# Designing a minibinder for 3-hydroxybutyryl-CoA dehydrogenase

Target, 3-hydroxybutyryl-CoA dehydrogenase: MNGFSPRVAVIGAGTMGHGIAYVAAVAGCEVRITDARRAALPQALDKIEALLLGGVKRGKLAADEHAAVRKRISAEPQLREAVADVDIVVEAIVEDLALKQRLFAEVERAAPPGALLASNTSSLSIGQIAAGLTEPGRLVGMHFFNPVVVMKLVEVVTHGRESGPAAERAVEFARRLGKEPIVVRDSPGFASSRLGVVLGLEAMRMLEQDVASAEDIDKAMELGYNHPMAIADYLHATLGKPQYEPPKILREKVKKGELGKKSGKGFYTWSD

Starting binder: MTLRDKFFILWSKLEYGDEPVTDEEENEFDRLVLELMDTYGDPDDLPDYVLDVRSDAIDMLSAGELQDYLRRA

The two are predicted to dock like this:
């Protein structure tokens, strides 16, 4: 980022959008928040005010910092005006691919040509959202985690080599917000959700191989959560095989229609 | 309903629900976050279930149980 306060448009004033607007303003950004829903903007400003008042009460913000942060946040109901003259646009609207595609086509036309475009999507392909843009390399994912004011991780999602410079800008922006960015390629589950599923599948594989009881696997996952690098290193070194292949027992349960049963035996005891 | 259960249900509806959340559900979640921050004073002091919510939801999702659980709630 340059040496002045970045100007940020947040599109979508729901849970994620108002949280993103809050953390950006606390970090010194000038923030415009927009939403097509008439009532959402006053509600988002009220929620941001409540976050600021709580921060003052808890000693995390001085009273004059509260006033300064609040002054950096404005609501702009008109999309074109909200994204005019900004450095960064962050989209956090409903997870609807066609809607996001139409939105970013308009944002590309209305925002400055140098503005970074970011989607907070957790489930849609960034490449598909960028389809039809004149400059799809301007768009990256910036997946914030709910609650935004609490969670430190941001997944910066690339969808091709042309999005590399935009991803570098997004990493810098995430760090300015006090977040810990990681860079991932556009793929289902990005990083954190995909790794969570792989861990569950590996636990089922361990049960199938009689490595440990379900109770001890649950304990290992609870304790190993504090040591994620050690678990990954151990399994990789010990098994010597791809950790992502589905276990035979799960494939047979899918064939028999047994997945989705609510018994503890159907998905290990840690789900009870 | 405990705060843990309410937080998990609302969080999971927002993140993984297969139906749109209502404005009331979204507002209730936002109020709950403020209540938790006010009660515990610091994000680092929040109950473990706040930081664990994603892992807990993924466990139920991997079991194929999450959506039925959310519909009953």
């Amino acid at each position: 980022m340059n040496g002045f306060s970045p100007r940020v448009a947040v599109i979508g004033a729901g849970t994620m959008g108002h949280g993103i607007a809050y953390v950006a303003a606390v970090a010194g950004c000038e923030v415009r928040i927009t939403d097509a829903r008439r009532a959402a903007l006053p509600q988002a400003l009220d929620k941001i005010e409540a976050l600021l008042l709580g921060g003052v009460k808890r000693g995390k913000l001085a009273a004059d910092e509260h006033a300064a942060v609040r002054k950096r946040i404005s609501a702009e109901p008109q999309l074109r005006e909200a994204v005019a003259d900004v450095d960064i646009v962050v989209e956090a609207i409903v997870e609807d691919l066609a809607l996001k595609q139409r939105l970013f086509a308009e944002v590309e036309r209305a925002a400055p040509p140098g503005a970074l475009l970011a989607s907070n999507t957790s489930s849609l392909s960034i490449g598909q959202i960028a389809a039809g843009l004149t400059e799809p390399g301007r768009l990256v994912g910036m997946h914030f985690f709910n609650p935004v004011v609490v969670m430190k991780l941001v997944e910066v999602v690339t969808h091709g080599r042309e999005s590399g410079p935009a991803a570098e800008r997004a990493v810098e922006f995430a760090r300015r917000l006090g977040k810990e960015p990681i860079v991932v390629r556009d793929s289902p589950g990005f990083a954190s959700s995909r790794l969570g599923v792989v861990l569950g599948l590996e636990a089922m594989r361990m049960l199938e191989q009689d490595v440990a009881s379900a109770e001890d696997i649950d304990k290992a996952m609870e304790l190993g959560y504090n040591h994620p690098m050690a678990i990954a290193d151990y399994l990789h070194a010990t098994l010597g095989k791809p950790q992502y292949e589905p276990p035979k027992i799960l494939r047979e349960k899918v064939k028999k229609g047994e997945l989705g049963k609510k018994s503890g035996k159907g998905f290990y005891t840690w789900s009870d | 309903m405990t705060l843990r259960d309410k937080f998990f249900i609302l969080w999971s509806k927002l993140e993984y629900g297969d139906e749109p959340v209502t404005d009331e559900e979204e507002n209730e979640f936002d109020r709950l976050v403020l209540e938790l921050m006010d009660t515990y004073g610091d994000p680092d002091d929040l109950p473990d279930y706040v930081l664990d919510v994603r892992s807990d939801a993924i466990d139920m999702l991997s079991a194929g149980e999450l959506q039925d659980y959310l519909r009953r709630a």

All structures and binding outcomes here are computed predictions, with no measurements behind them.

## Trial 1

What happens on mutating binder isoleucine 58 to asparagine, in helix 3?

Result: The mutation is predicted to be severely damaging. Ile58 rests against target Gly196, whereas Asn58 finds no lasting partner and the binder sits differently. This spot probably needs a nonpolar side chain. The starting sequence remains the working design.

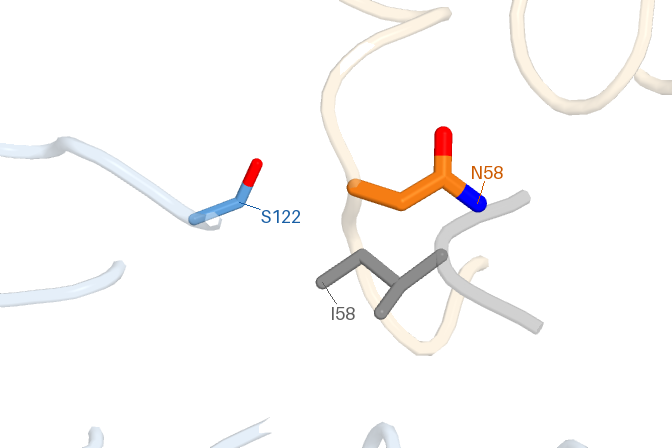
Isoleucine 58 (gray) to asparagine (orange) near target Ser122 (blue), with the old binder overlaid on the new pose. Throughout, dashed lines are the polar contacts of just the one model drawn; the text goes by what most predictions agree on, which may be fewer bonds.

## Trial 2

How does changing binder asparagine 27 to aspartate, in helix 2, fare?

Result: It comes out ahead in the prediction and joins the working design. A hydrogen bond to target Lys47 becomes a salt bridge, suggesting that the added charge helps. The binder also shifts, gaining contacts with target Pro147, Val150 and Met151, while its Asp42 loses a salt bridge to target Lys60.

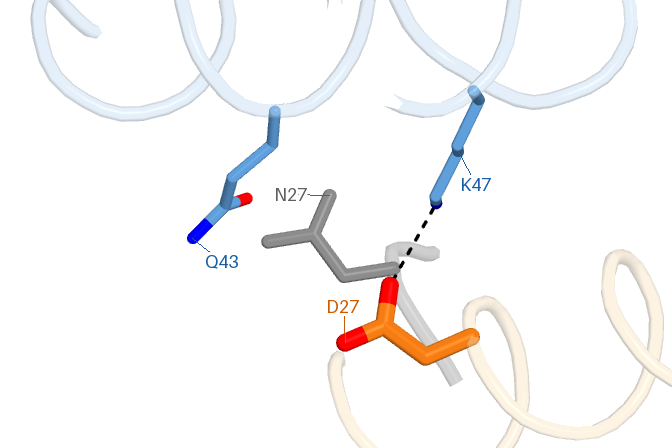
Asparagine 27 to aspartate, with target Gln43 and Lys47.

## Trial 3

What follows from mutating binder proline 47 to alanine and arginine 54 to leucine, both in helix 3?

Result: The pair is predicted to be tolerated, but is not kept. Ala47 only grazes target Val150, which proline lay against. Leu54 gives up arginine's contact with target Phe145 and hydrogen bonds to Ser192 and Ser193. A new bond from binder Glu15 to target Asn146 may compensate.

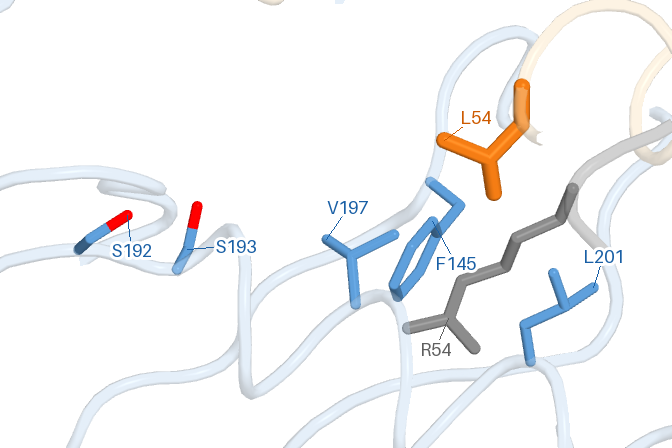
Arginine 54 to leucine, with target Phe145, Ser192 and Ser193.

## Trial 4

What is the effect of binder aspartate 30 to serine, in helix 2?

Result: This variant falls far behind in the prediction and is dropped. Asp30 hydrogen-bonds to target Thr15, touches His18 and forms a salt bridge with Lys47. The shorter, neutral serine merely brushes Thr15, and binder Glu26 and Arg54 also lose contacts. Asp30 appears to anchor the helix.

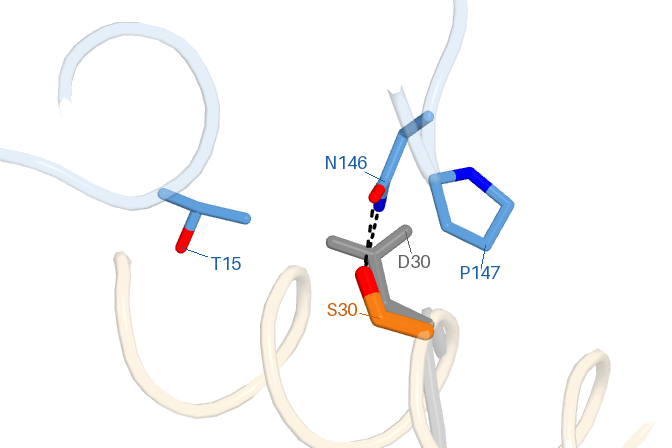
Aspartate 30 to serine near target Thr15, Asn146 and Pro147, with the old binder overlaid on the new pose.

## Trial 5

How does the binder respond to methionine 60 to asparagine, in helix 3?

Result: Heavy damage is predicted, so Met60 stays. Methionine lies against target Tyr234; asparagine holds no contact, and the binder adopts another pose. A short polar amide likely cannot replace a flexible nonpolar chain beside this aromatic residue.

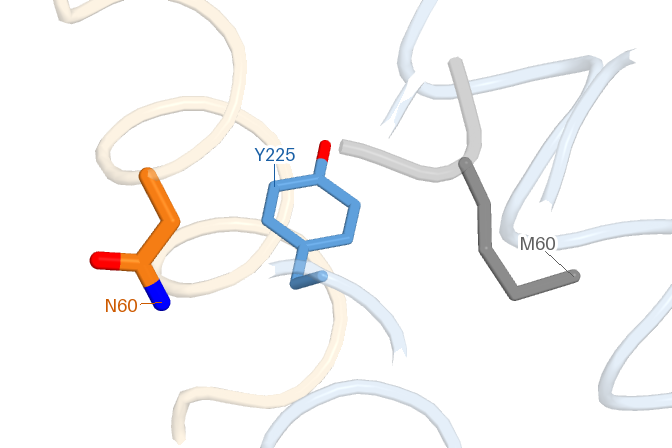
Methionine 60 to asparagine near target Tyr225, with the old binder overlaid on the new pose.

## Trial 6

What does glutamate 19 to alanine do in a binder loop?

Result: The prediction is essentially unchanged, and Glu19 stays. Neither side chain engages the target consistently, which probably explains why the charge matters little.

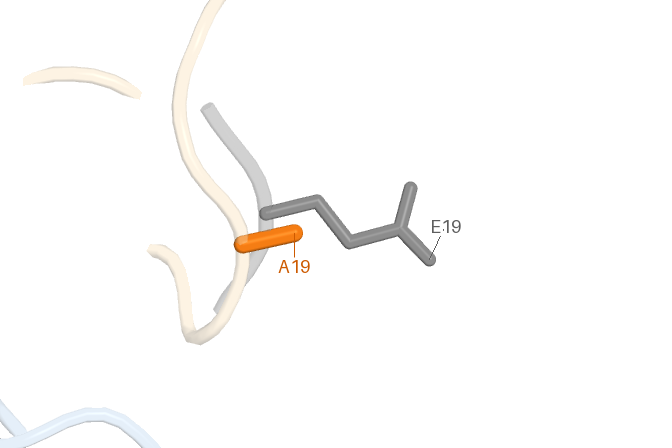
Glutamate 19 to alanine, with no target residue close enough to show.

## Trial 7

How do binder proline 47 to valine and serine 62 to isoleucine fare in helix 3?

Result: Together they are predicted to be advantageous, and both enter the working design. Val47 preserves the contact with target Val150. Where Ser62 met target Gly200, Ile62 reaches Val197, Met204 and Phe267. Covering that hydrophobic patch is a plausible cause, although neither mutation is tested alone.

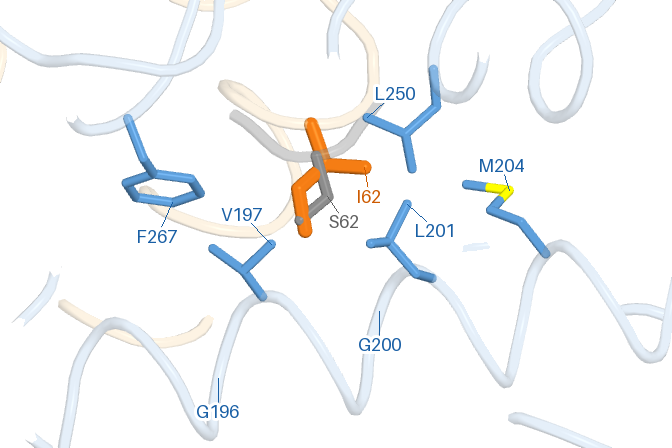
Serine 62 to isoleucine, with target Val197, Gly200, Met204 and Phe267.

## Trial 8

What comes of binder aspartate 45 to glutamate and aspartate 59 to glutamate, in helix 3?

Result: The variant draws level in the prediction and is not adopted. Position 45 has no stable target partner either way. The longer Glu59 trades contact with target Tyr234 for contact and a backbone hydrogen bond with Ala230, apparently an even exchange.

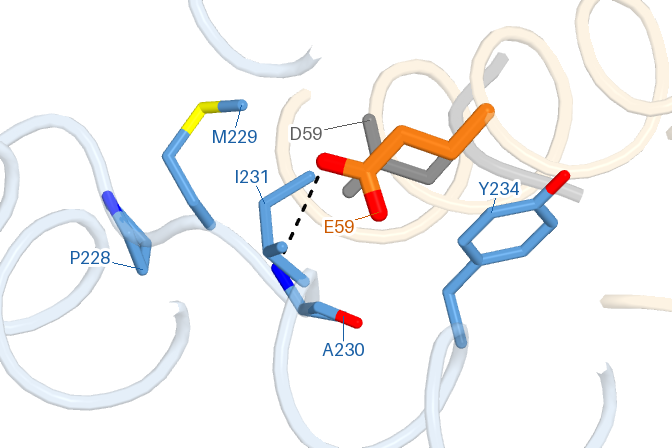
Aspartate 59 to glutamate, with target Ala230 and Tyr234.

## Trial 9

What happens with binder glutamate 15 to aspartate, in helix 1?

Result: The mutation is predicted to be neutral, and Glu15 remains. Both acids hydrogen-bond to target Asn146, so a shift in pose seems to accommodate the shorter chain.

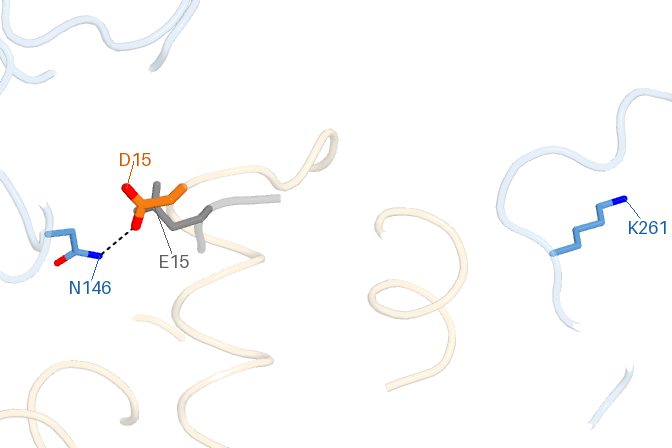
Glutamate 15 to aspartate, with target Asn146 and Lys261.

## Trial 10

How does binder aspartate 30 to tyrosine, in helix 2, compare with the working design?

Result: It comes out behind in the prediction and is discarded. Tyrosine lies against target His18, Lys47 and Ala50 and bonds to the Lys47 backbone, but forfeits aspartate's salt bridge and Thr15 hydrogen bond. Its packing may explain why it costs less than serine did, while still not replacing the charge.

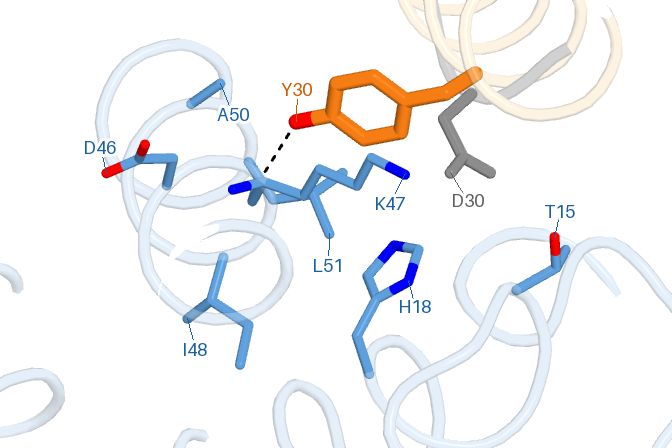
Aspartate 30 to tyrosine, with target Thr15, His18, Lys47 and Ala50.

## Trial 11

What is the effect of binder leucine 14 to glutamine, in helix 1?

Result: Predicted binding hardly moves, and Leu14 is retained. Leucine skims target Asn146, while glutamine hydrogen-bonds to target Thr15. The new bond may only repay the cost of taking the amide out of water.

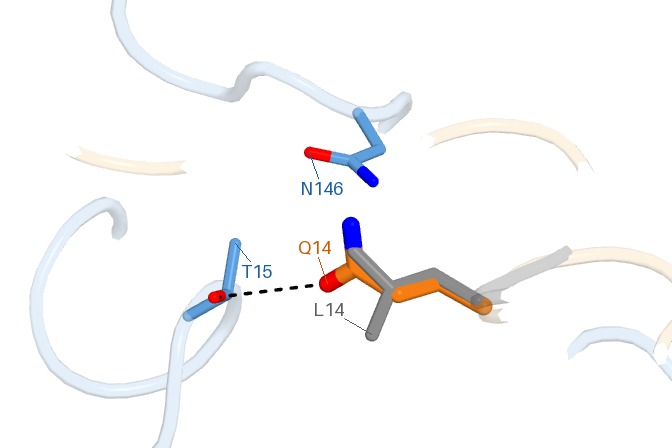
Leucine 14 to glutamine, with target Thr15 and Asn146.

## Trial 12

What follows from binder aspartate 18 to serine, in a loop, with aspartate 23 to serine, in helix 2?

Result: The pair is predicted to be tolerated, leaving the working design as it was. Position 18 makes no lasting contact in either form. Ser23 loses aspartate's salt bridge to target Arg37, which therefore looks dispensable.

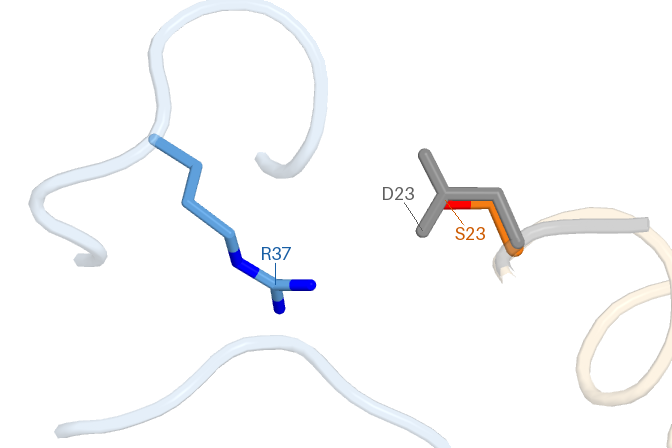
Aspartate 23 to serine, with target Arg37.

## Trial 13

How do binder leucine 46 to alanine and leucine 61 to phenylalanine fare in helix 3?

Result: They come out about even in the prediction, and neither is kept. Ala46 largely loses leucine's contact with target Val150. Phe61 still meets target Phe267 but leaves Gly266. Contacts gained elsewhere, with target Phe145 and Thr238, might offset these losses.

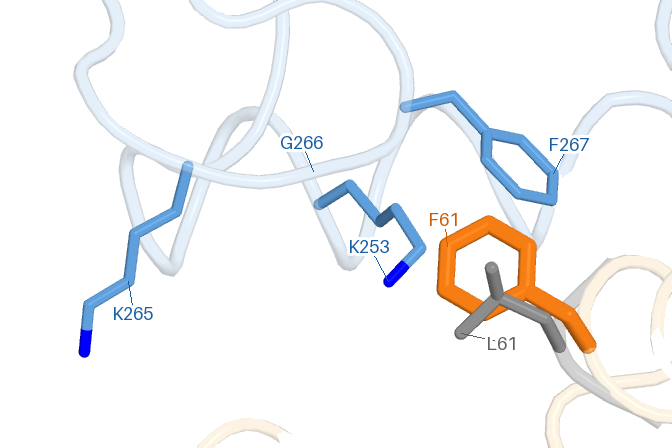
Leucine 61 to phenylalanine, with target Gly266 and Phe267.

## Trial 14

What does binder tryptophan 11 to phenylalanine do in helix 1?

Result: The swap is predicted to be tolerated, though Trp11 stays. Phenylalanine still leans on target Asn146 but cannot donate tryptophan's hydrogen bond to its backbone. An aromatic ring may suffice, or a new bond from binder Ser55 to target His227 may compensate.

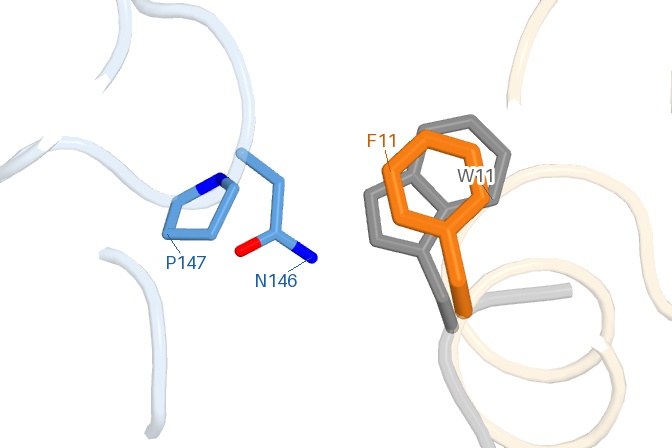
Tryptophan 11 to phenylalanine, with target Asn146 and Pro147.

## Trial 15

What comes of binder glutamate 26 to lysine and phenylalanine 29 to tyrosine, in helix 2?

Result: The prediction shows little difference, and the pair is set aside. Glu26 touches target Gly14 and hydrogen-bonds to Thr15; Lys26 instead puts positive charge near target Arg37. Tyr29 keeps the ring's contacts with target Thr15 and Asn146 and adds a hydrogen bond to the latter. A loss and a gain could be cancelling.

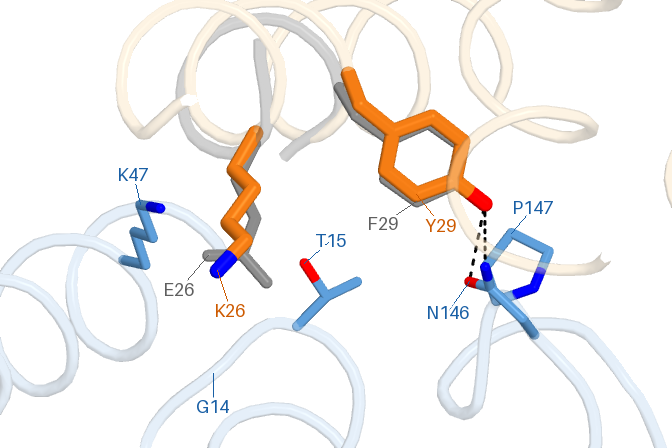
Glutamate 26 to lysine and phenylalanine 29 to tyrosine, with target Gly14, Thr15 and Asn146.

## Trial 16

How does the binder respond to tyrosine 49 to phenylalanine, in helix 3?

Result: The predicted effect is neutral, so Tyr49 remains. Neither ring has a persistent target contact, and the hydroxyl seems unimportant to the interface.

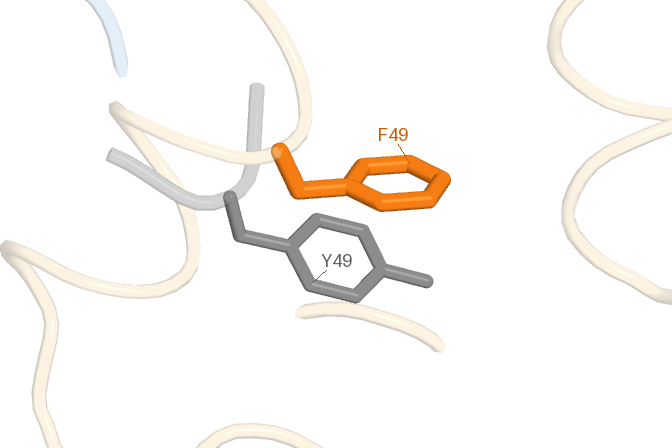
Tyrosine 49 to phenylalanine, with no target residue close enough to show.

## What the target wants

The best design comes from trial 7 and finishes far ahead of the start in the prediction. It carries asparagine 27 to aspartate, proline 47 to valine and serine 62 to isoleucine.

Final binder: MTLRDKFFILWSKLEYGDEPVTDEEEDEFDRLVLELMDTYGDPDDLVDYVLDVRSDAIDMLIAGELQDYLRRA

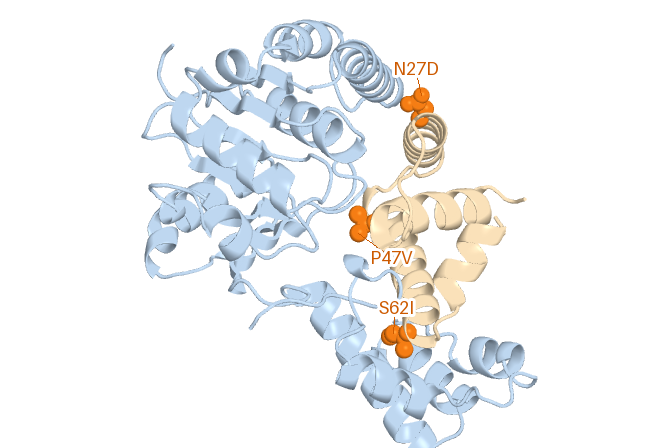
The final complex, with the target pale blue, the binder pale orange and the mutated side chains as orange spheres.

On binder helix 2, the predictions favor aspartates at positions 27 and 30, both paired with target Lys47. On helix 3, they favor nonpolar side chains: Ile58, which starts against target Gly196, and Met60 against target Tyr234. They also favor the combination of Val47 beside target Val150 and Ile62 on the target patch of Val197, Met204 and Phe267.

The changes to avoid, by these predictions, are replacing binder Asp30 with a neutral residue, small or bulky, and putting a short polar side chain at 58 or 60. Binder positions 11, 14, 15, 19 and 49 accept the substitutions tried, and an extra hydrogen bond does not by itself ensure better predicted binding.